# Mutating a minibinder against a DUF2911 domain-containing protein

Target, a DUF2911 domain-containing protein from Bacteroidota: MKTTLHVFVAVLISSATYAQHEHHQPAESETAKPKPKSPRQSAMAMVGDNHVHVDYGSPSVRGRQIWNGLVAYDQVWASGAHKATWIDFSQDVTINGKLVPKGKYGFFTIPGPKEWTLILSKDWDMHLADDYKPEQDIVRVQVKPEMHQNVTEALTYEVVPEGKKKGEIKMRWDKLSVSLPFQNK

Starting binder, 68 residues: FRFSERIRRRLKSPELRRALDELERGFEEALRRGVPKQEAAQAAIREMKRRGFPAQLFMDMQEELEAA

Here is the predicted structure of the unmutated complex.
Amino acid sequence: MKTTLHVFVAVLISSATYAQHEHHQPAESETAKPKPKSPRQSAMAMVGDNHVHVDYGSPSVRGRQIWNGLVAYDQVWASGAHKATWIDFSQDVTINGKLVPKGKYGFFTIPGPKEWTLILSKDWDMHLADDYKPEQDIVRVQVKPEMHQNVTEALTYEVVPEGKKKGEIKMRWDKLSVSLPFQNK
Amino acid sequence: FRFSERIRRRLKSPELRRALDELERGFEEALRRGVPKQEAAQAAIREMKRRGFPAQLFMDMQEELEAA
């Protein structure tokens, strides 16, 4: 216990030494109202007659290590901040060969270094993934993340039509994106 | 500094609850020594990962650390 505490404190103190040269904060920041760190956002589009809506909390990178840091590999993530991300389809779709009836679904992911699992769940109303239950999953899709050279500072969803029958729901954050393809039924 | 009861209730093992107490003390000590809060919070996340904390708590825990 005490040996572990000493190691933990030493790690933090080492970080402080390195960072002290970078952290002269102006006095003005103490009087300004903080901006929301993870505002709620929506992304929506029509794919044919299907109105597809994503609602999510949009965190920013802010110089942090995101992948396998703030967001661990191989564990479920709400793919957003605060309340769970949800997707609403106004018409039935097919995803990974499975029928997904119209309605609202929680969107969860399991990030990995080479592959991500994308999940739609019947449970959409929770904080982050606190009440996530794999028994409520209706579809799982394995995808490879697309890597990008530039940082996407604020996590962003987009509904991308691919004609009138197909589309994808793309999540982009930091230097990668993942896409959930779907097809109107 | 103390994590909220919501965080504490999500830690099932006595080892993780003791580790949380250690992490709280370490974070306070880092702030007393002048570590910028965001950097102390990121270091705490790295330590939580090393100690096997449930990763689904990390975003909330970092928000609580940064609000301290």

The site had two parts. The target's N-terminal helix, including F8, L12 and I13, lay against binder helices 2 and 3. A region made mostly of target loops faced binder helices 1, 3 and 4, presenting nonpolar L70, W77 and L128 alongside charged R62, R64 and D130. All structures and binding outcomes here were computed, not measured.

## Round 1: E22A + A44Y + A55N

Binder E22 rested against target T4, A44 grazed target F8 and L12, and A55 made a backbone hydrogen bond to target Q75. Against the running best, still the starting design, the combination lost heavily on predicted binding. No reliable bound arrangement emerged, so contacts could not show which mutation was responsible.

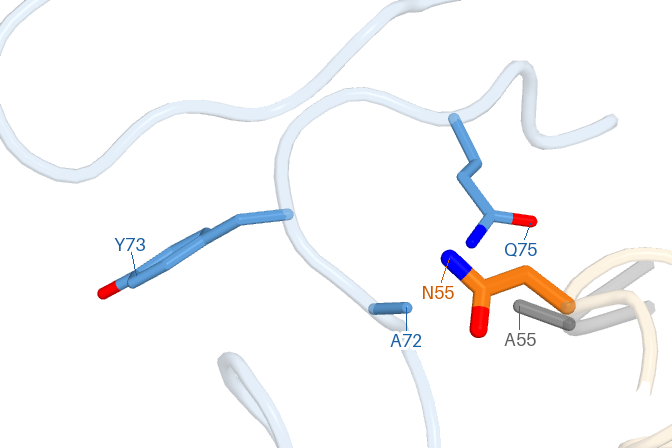
A55N overlaid on the earlier pose near target A72, Y73 and Q75, with the old side chain gray, the new one orange and target residues blue. Here and below, any dashes link polar atoms that lie close in one sampled model; the text follows the consensus of the predictions, so the two can differ.

## Round 2: Q38L

Binder Q38, in helix 3, hydrogen-bonded to target R62, including its backbone. In terms of predicted binding, Q38L was an improvement over the running best and was kept. L38 lay against target R64, probably suiting the nonpolar stem of that arginine. Binder E66 also gained a salt bridge to target R64, and binder R51 a hydrogen bond to target T4.

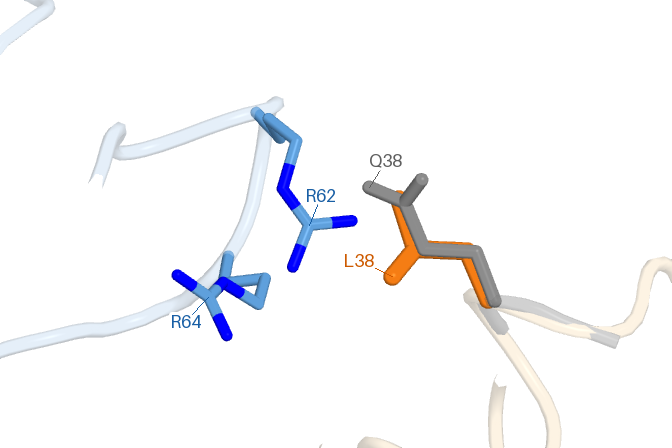
Q38L beside target R62 and R64.

## Round 3: D21R + A44M + K49M

Binder D21 had no stable partner, A44 touched target F8, and K49 only brushed target N68. The trio was flagged as probably tighter than the running best in the model, and all were carried forward.

M49 settled against target N68, G69 and A72, while R21 and M44 made no lasting contact. Binder M59 added target G80. Near target D130, binder R6 lost its salt bridge, but the like-charge approach of binder D60 also disappeared. A better fit at position 49 was a plausible cause, though no mutation was isolated.

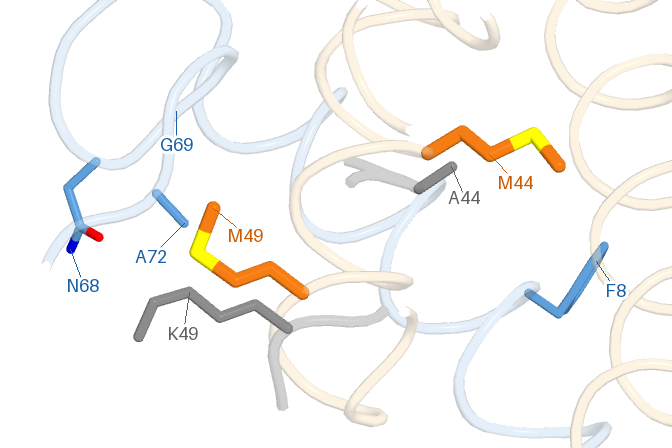
K49M and A44M with target F8, N68, G69 and A72.

## Round 4: M49Q

Binder M49, in helix 3, lay along target N68, G69 and A72. M49Q amounted to a predicted downgrade from the running best. Q49 hydrogen-bonded to target N68 and still touched A72, but the binder shifted, bringing its V35 against target A16. The new polar bond apparently did not replace methionine's broader contact with the loop.

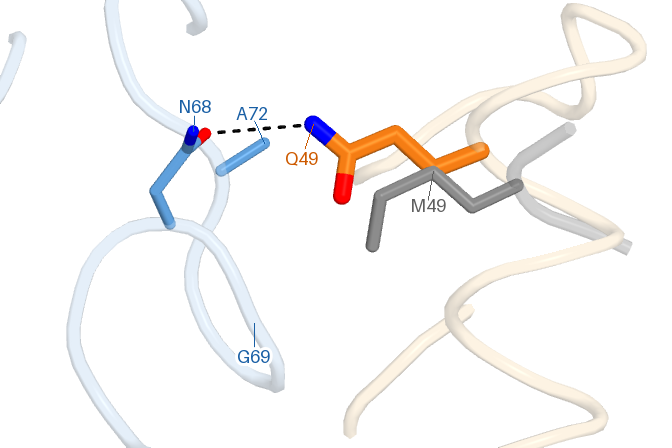
M49Q near target N68, G69 and A72.

## Round 5: M59A

Binder M59, in helix 4, sat in a pocket formed by target P59, L70, W77, G80, A81 and L128. Against the running best, M59A was predicted to lose by a wide margin. Alanine only grazed target L70 and L128, probably leaving this largely hydrophobic pocket unfilled.

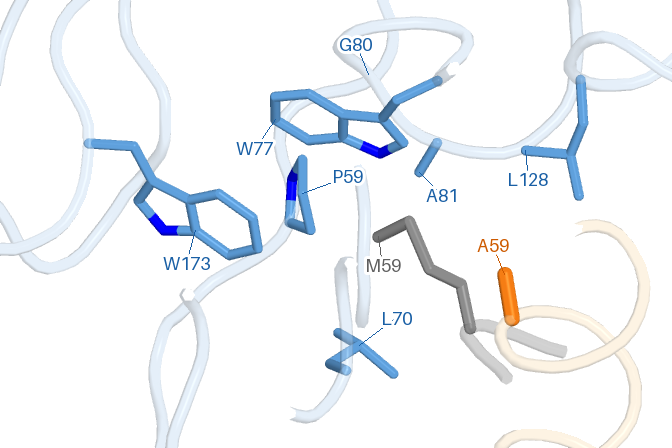
M59A among target P59, L70, W77, G80, A81, L128 and W173.

## Round 6: E66N

Binder E66, in helix 4, formed salt bridges with target R62 and R64. In terms of modelled binding, E66N was a large step backward from the running best. N66 retained only a faint contact with target R62. The shorter, neutral side chain presumably lacked the reach and charge to hold the arginines.

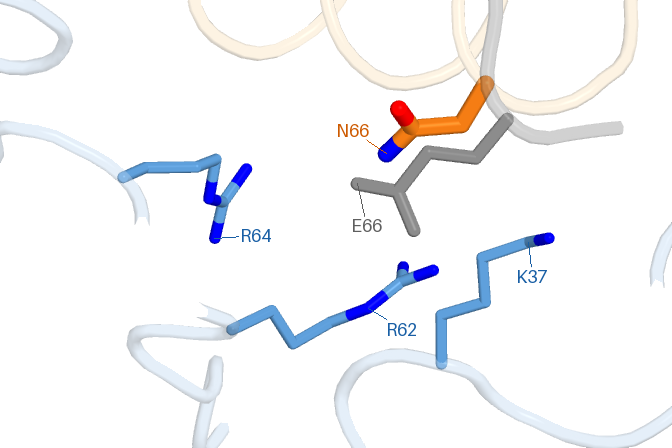
E66N with target K37, R62 and R64.

## Round 7: M49K + F58Y + M59Q

Binder M49 covered target N68, G69 and A72, F58 skimmed target G69 and L70, and M59 filled the pocket. The set was flagged as much looser in predicted binding than the running best. The binder could not be placed reliably. Losing both methionines was a likely cause, given rounds 4 and 5, but the effect of F58Y remained unknown.

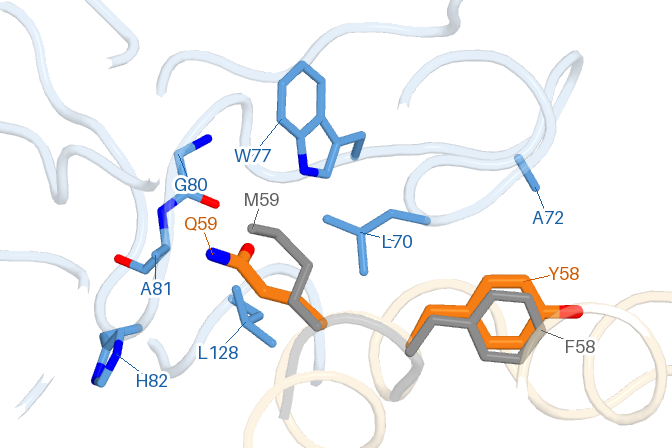
M59Q and F58Y overlaid on the earlier pose near target L70, W77, A81 and L128.

## Round 8: Q62M

Binder Q62, in helix 4, touched target R64 and L70. Q62M counted as a predicted upgrade to binding and joined the running best. M62 kept only the contact with target L70. A slim, flexible, nonpolar side chain probably suited that leucine better than an amide did.

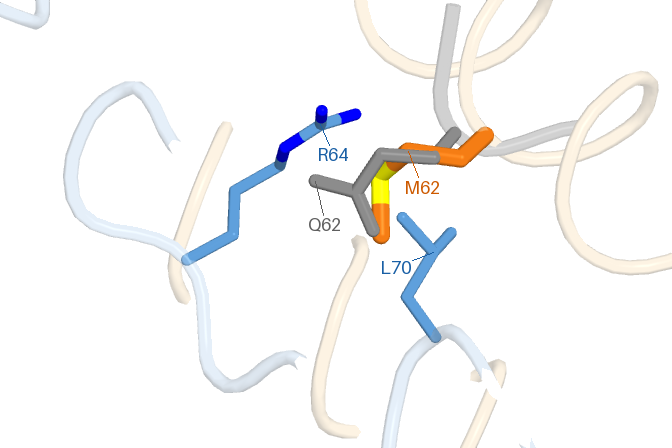
Q62M beside target R64 and L70.

## Round 9: L23G

Binder L23, in helix 2, leaned on target F8. Against the running best, L23G roughly tied on predicted binding and was not kept. Glycine had no stable partner, and the binder shifted, separating its E29 from target V9 and its A30 and A43 from target L12. The tie suggested that these helix contacts contributed little.

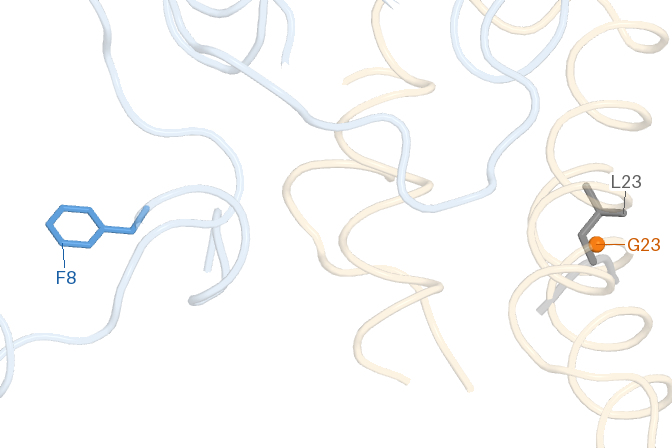
L23G next to target F8.

## Round 10: M59N

Binder M59 occupied the pocket around target L70, W77 and L128. In terms of computed binding, M59N fell far behind the running best. N59 made only glancing contact with target L70 and A81, and was probably too short and polar for these surroundings.

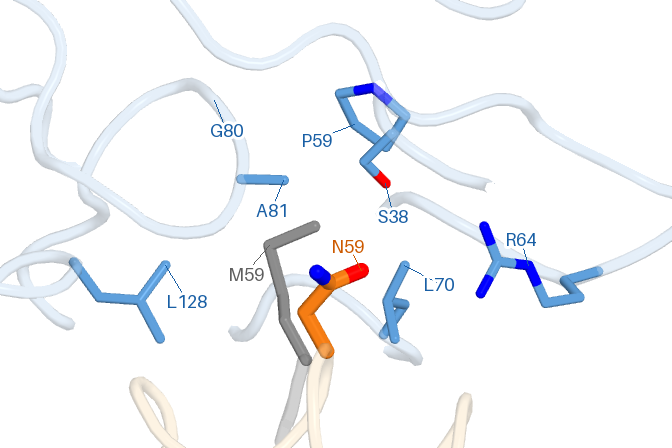
M59N with target P59, L70, G80, A81 and L128.

## Round 11: R10Y

Binder R10, in helix 1, formed a salt bridge with target D130. R10Y was flagged as probably far looser than the running best in the model. No dependable pose was obtained. Tyrosine lacks a positive charge, so loss of that pairing was a reasonable, unconfirmed explanation.

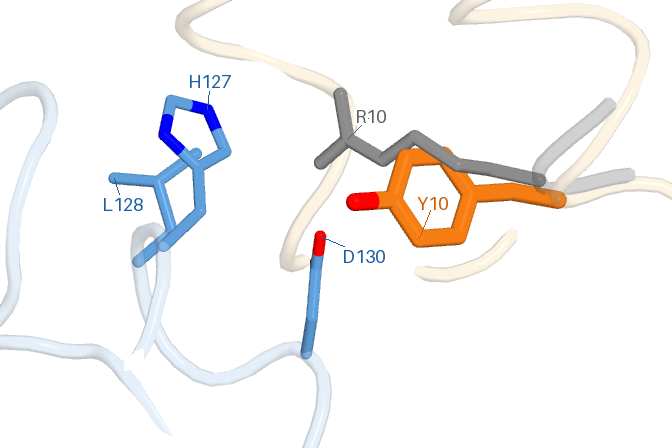
R10Y overlaid on the earlier pose near target H127, L128 and D130.

## Round 12: E39F + A43I + E66W

Binder E39 brushed target L12 and A16, A43 touched target L12, and E66 paired with target R62 and R64. Together the mutations were a large predicted downgrade from the running best.

Neither F39 nor I43 held a contact, and W66 scarcely reached target R62. The binder moved, gaining contacts at target G63, G69 and L70, while its M49 left target A72 and its M59 left target G80. The missing salt bridges echoed round 6, though the other mutations may have contributed.

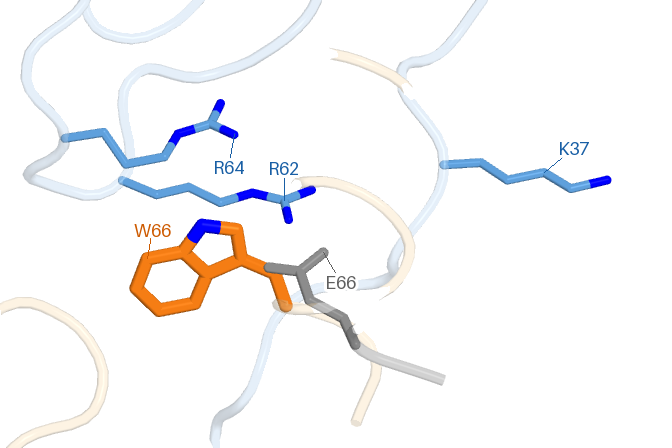
E66W near target K37, R62 and R64.

## Round 13: E22D + E29L + M59V

Binder E22 grazed target T4 and L5, E29 met target V9, and M59 filled the pocket. Against the running best, the combination lost heavily on expected binding. D22 lightly touched target K2 and L5, L29 stayed on target V9, and V59 retained only target L70. Valine was probably too short despite being hydrophobic, although it was not tested alone.

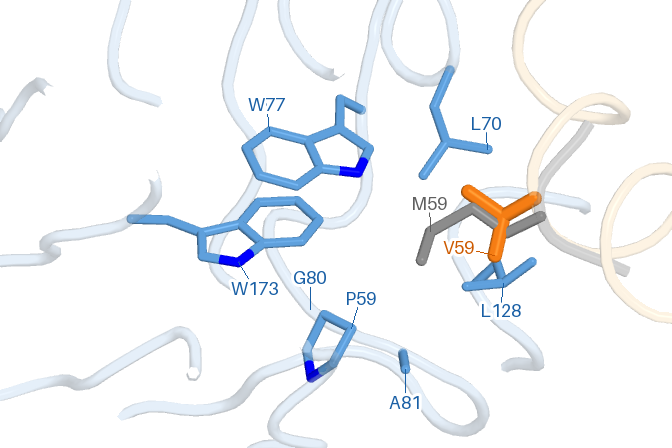
M59V among target P59, L70, W77, G80, A81 and L128.

## Round 14: A40V + A43I + D60Q

Binder A40 skimmed target L12, A43 rested on it, and D60 hydrogen-bonded to target H127. In terms of predicted binding, this was a major step backward from the running best. The pose was too uncertain to distinguish crowding near target L12 from disruption at target H127.

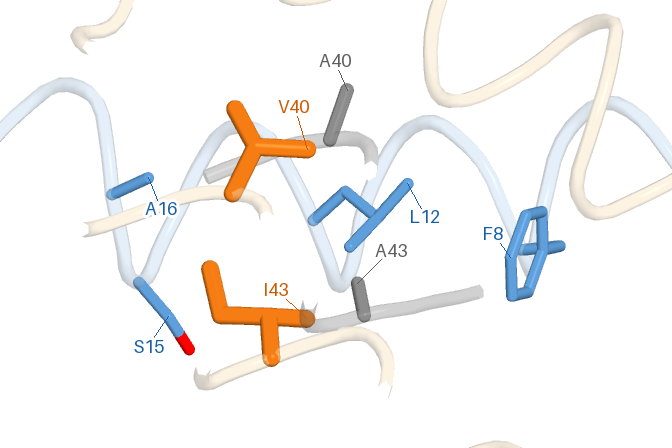
A43I and A40V with target F8, L12, S15 and A16.

## Round 15: P36A

Binder P36, in the loop between helices 2 and 3, had no persistent target contact. P36A was flagged as probably indistinguishable from the running best in modelled binding and was not kept. Alanine found no partner either, consistent with a position outside the interface.

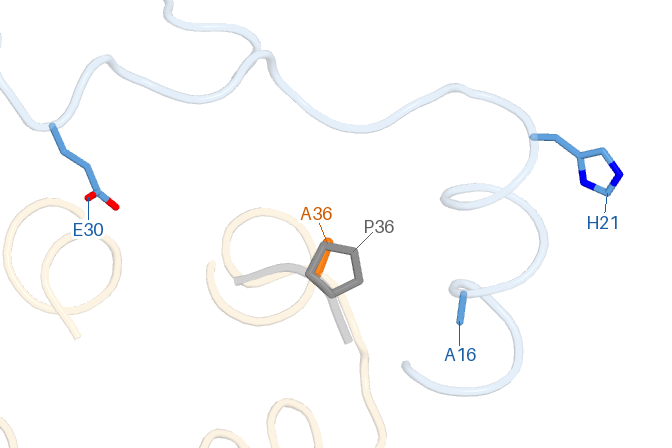
P36A with target A16, H21 and E30.

## Round 16: M62W

Binder M62 lay against target L70. M62W amounted to a steep predicted downgrade from the running best. W62 touched target R64 and L70, and binder F58 also closed onto that leucine. These added contacts did not explain the loss, though the bulky, rigid ring may have fitted poorly.

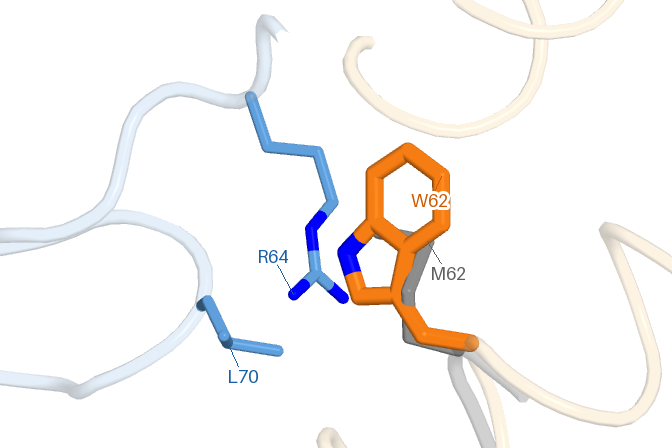
M62W beside target R64 and L70.

## Round 17: A55R

Binder A55, in helix 4, sat against target Q75. Against the running best, A55R was predicted to lose substantially. R55 reached target A72 as well as Q75, while binder R51 lost touch with target T4. The cause was unclear, but a long, charged side chain may have been hard to accommodate.

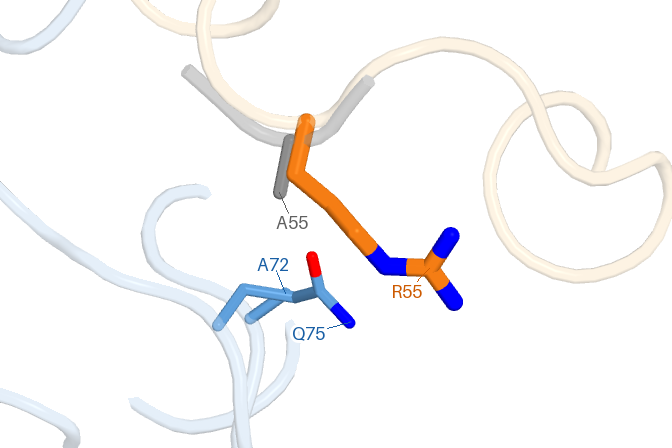
A55R near target A72 and Q75.

## The final design and what the target wants

The overall best came from round 8 and carried D21R + Q38L + A44M + K49M + Q62M. Its predicted binding was far better than the starting design's, with a confidently modelled interface in which binder M44 touched target F8.

Final binder: FRFSERIRRRLKSPELRRALRELERGFEEALRRGVPKLEAAQAMIREMMRRGFPAQLFMDMMEELEAA

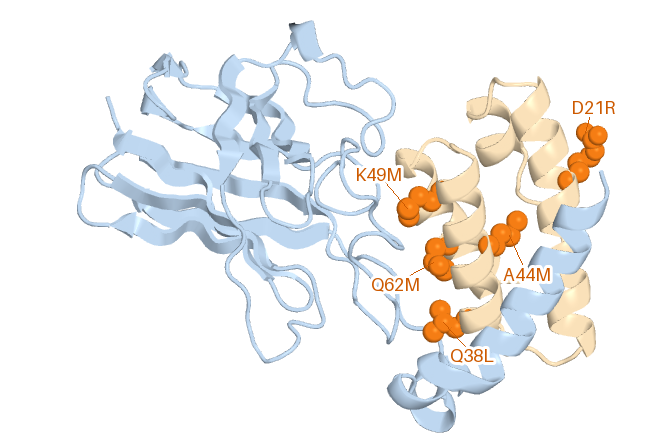
The final complex, with the target pale blue, the binder pale orange and side chains that differ from the start as orange spheres.

The predictions favored a binder anchored on the target's loops by long, flexible, nonpolar side chains. Binder M59 filled the pocket around target L70, W77 and L128, supported by M62 on target L70, M49 along target N68, G69 and A72, and L38 on target R64. They also favored complementary charges, with binder E66 facing target R62 and R64 and binder R10 facing target D130. Contacts with the target's N-terminal helix seemed less important, at least around binder L23.

The predictions argued against short or polar side chains at binder position 59, glutamine at 49, and loss of charge at 10 or 66. Extra contact was not enough in itself: the models preferred methionine to tryptophan at 62, and small alanine to arginine at 55.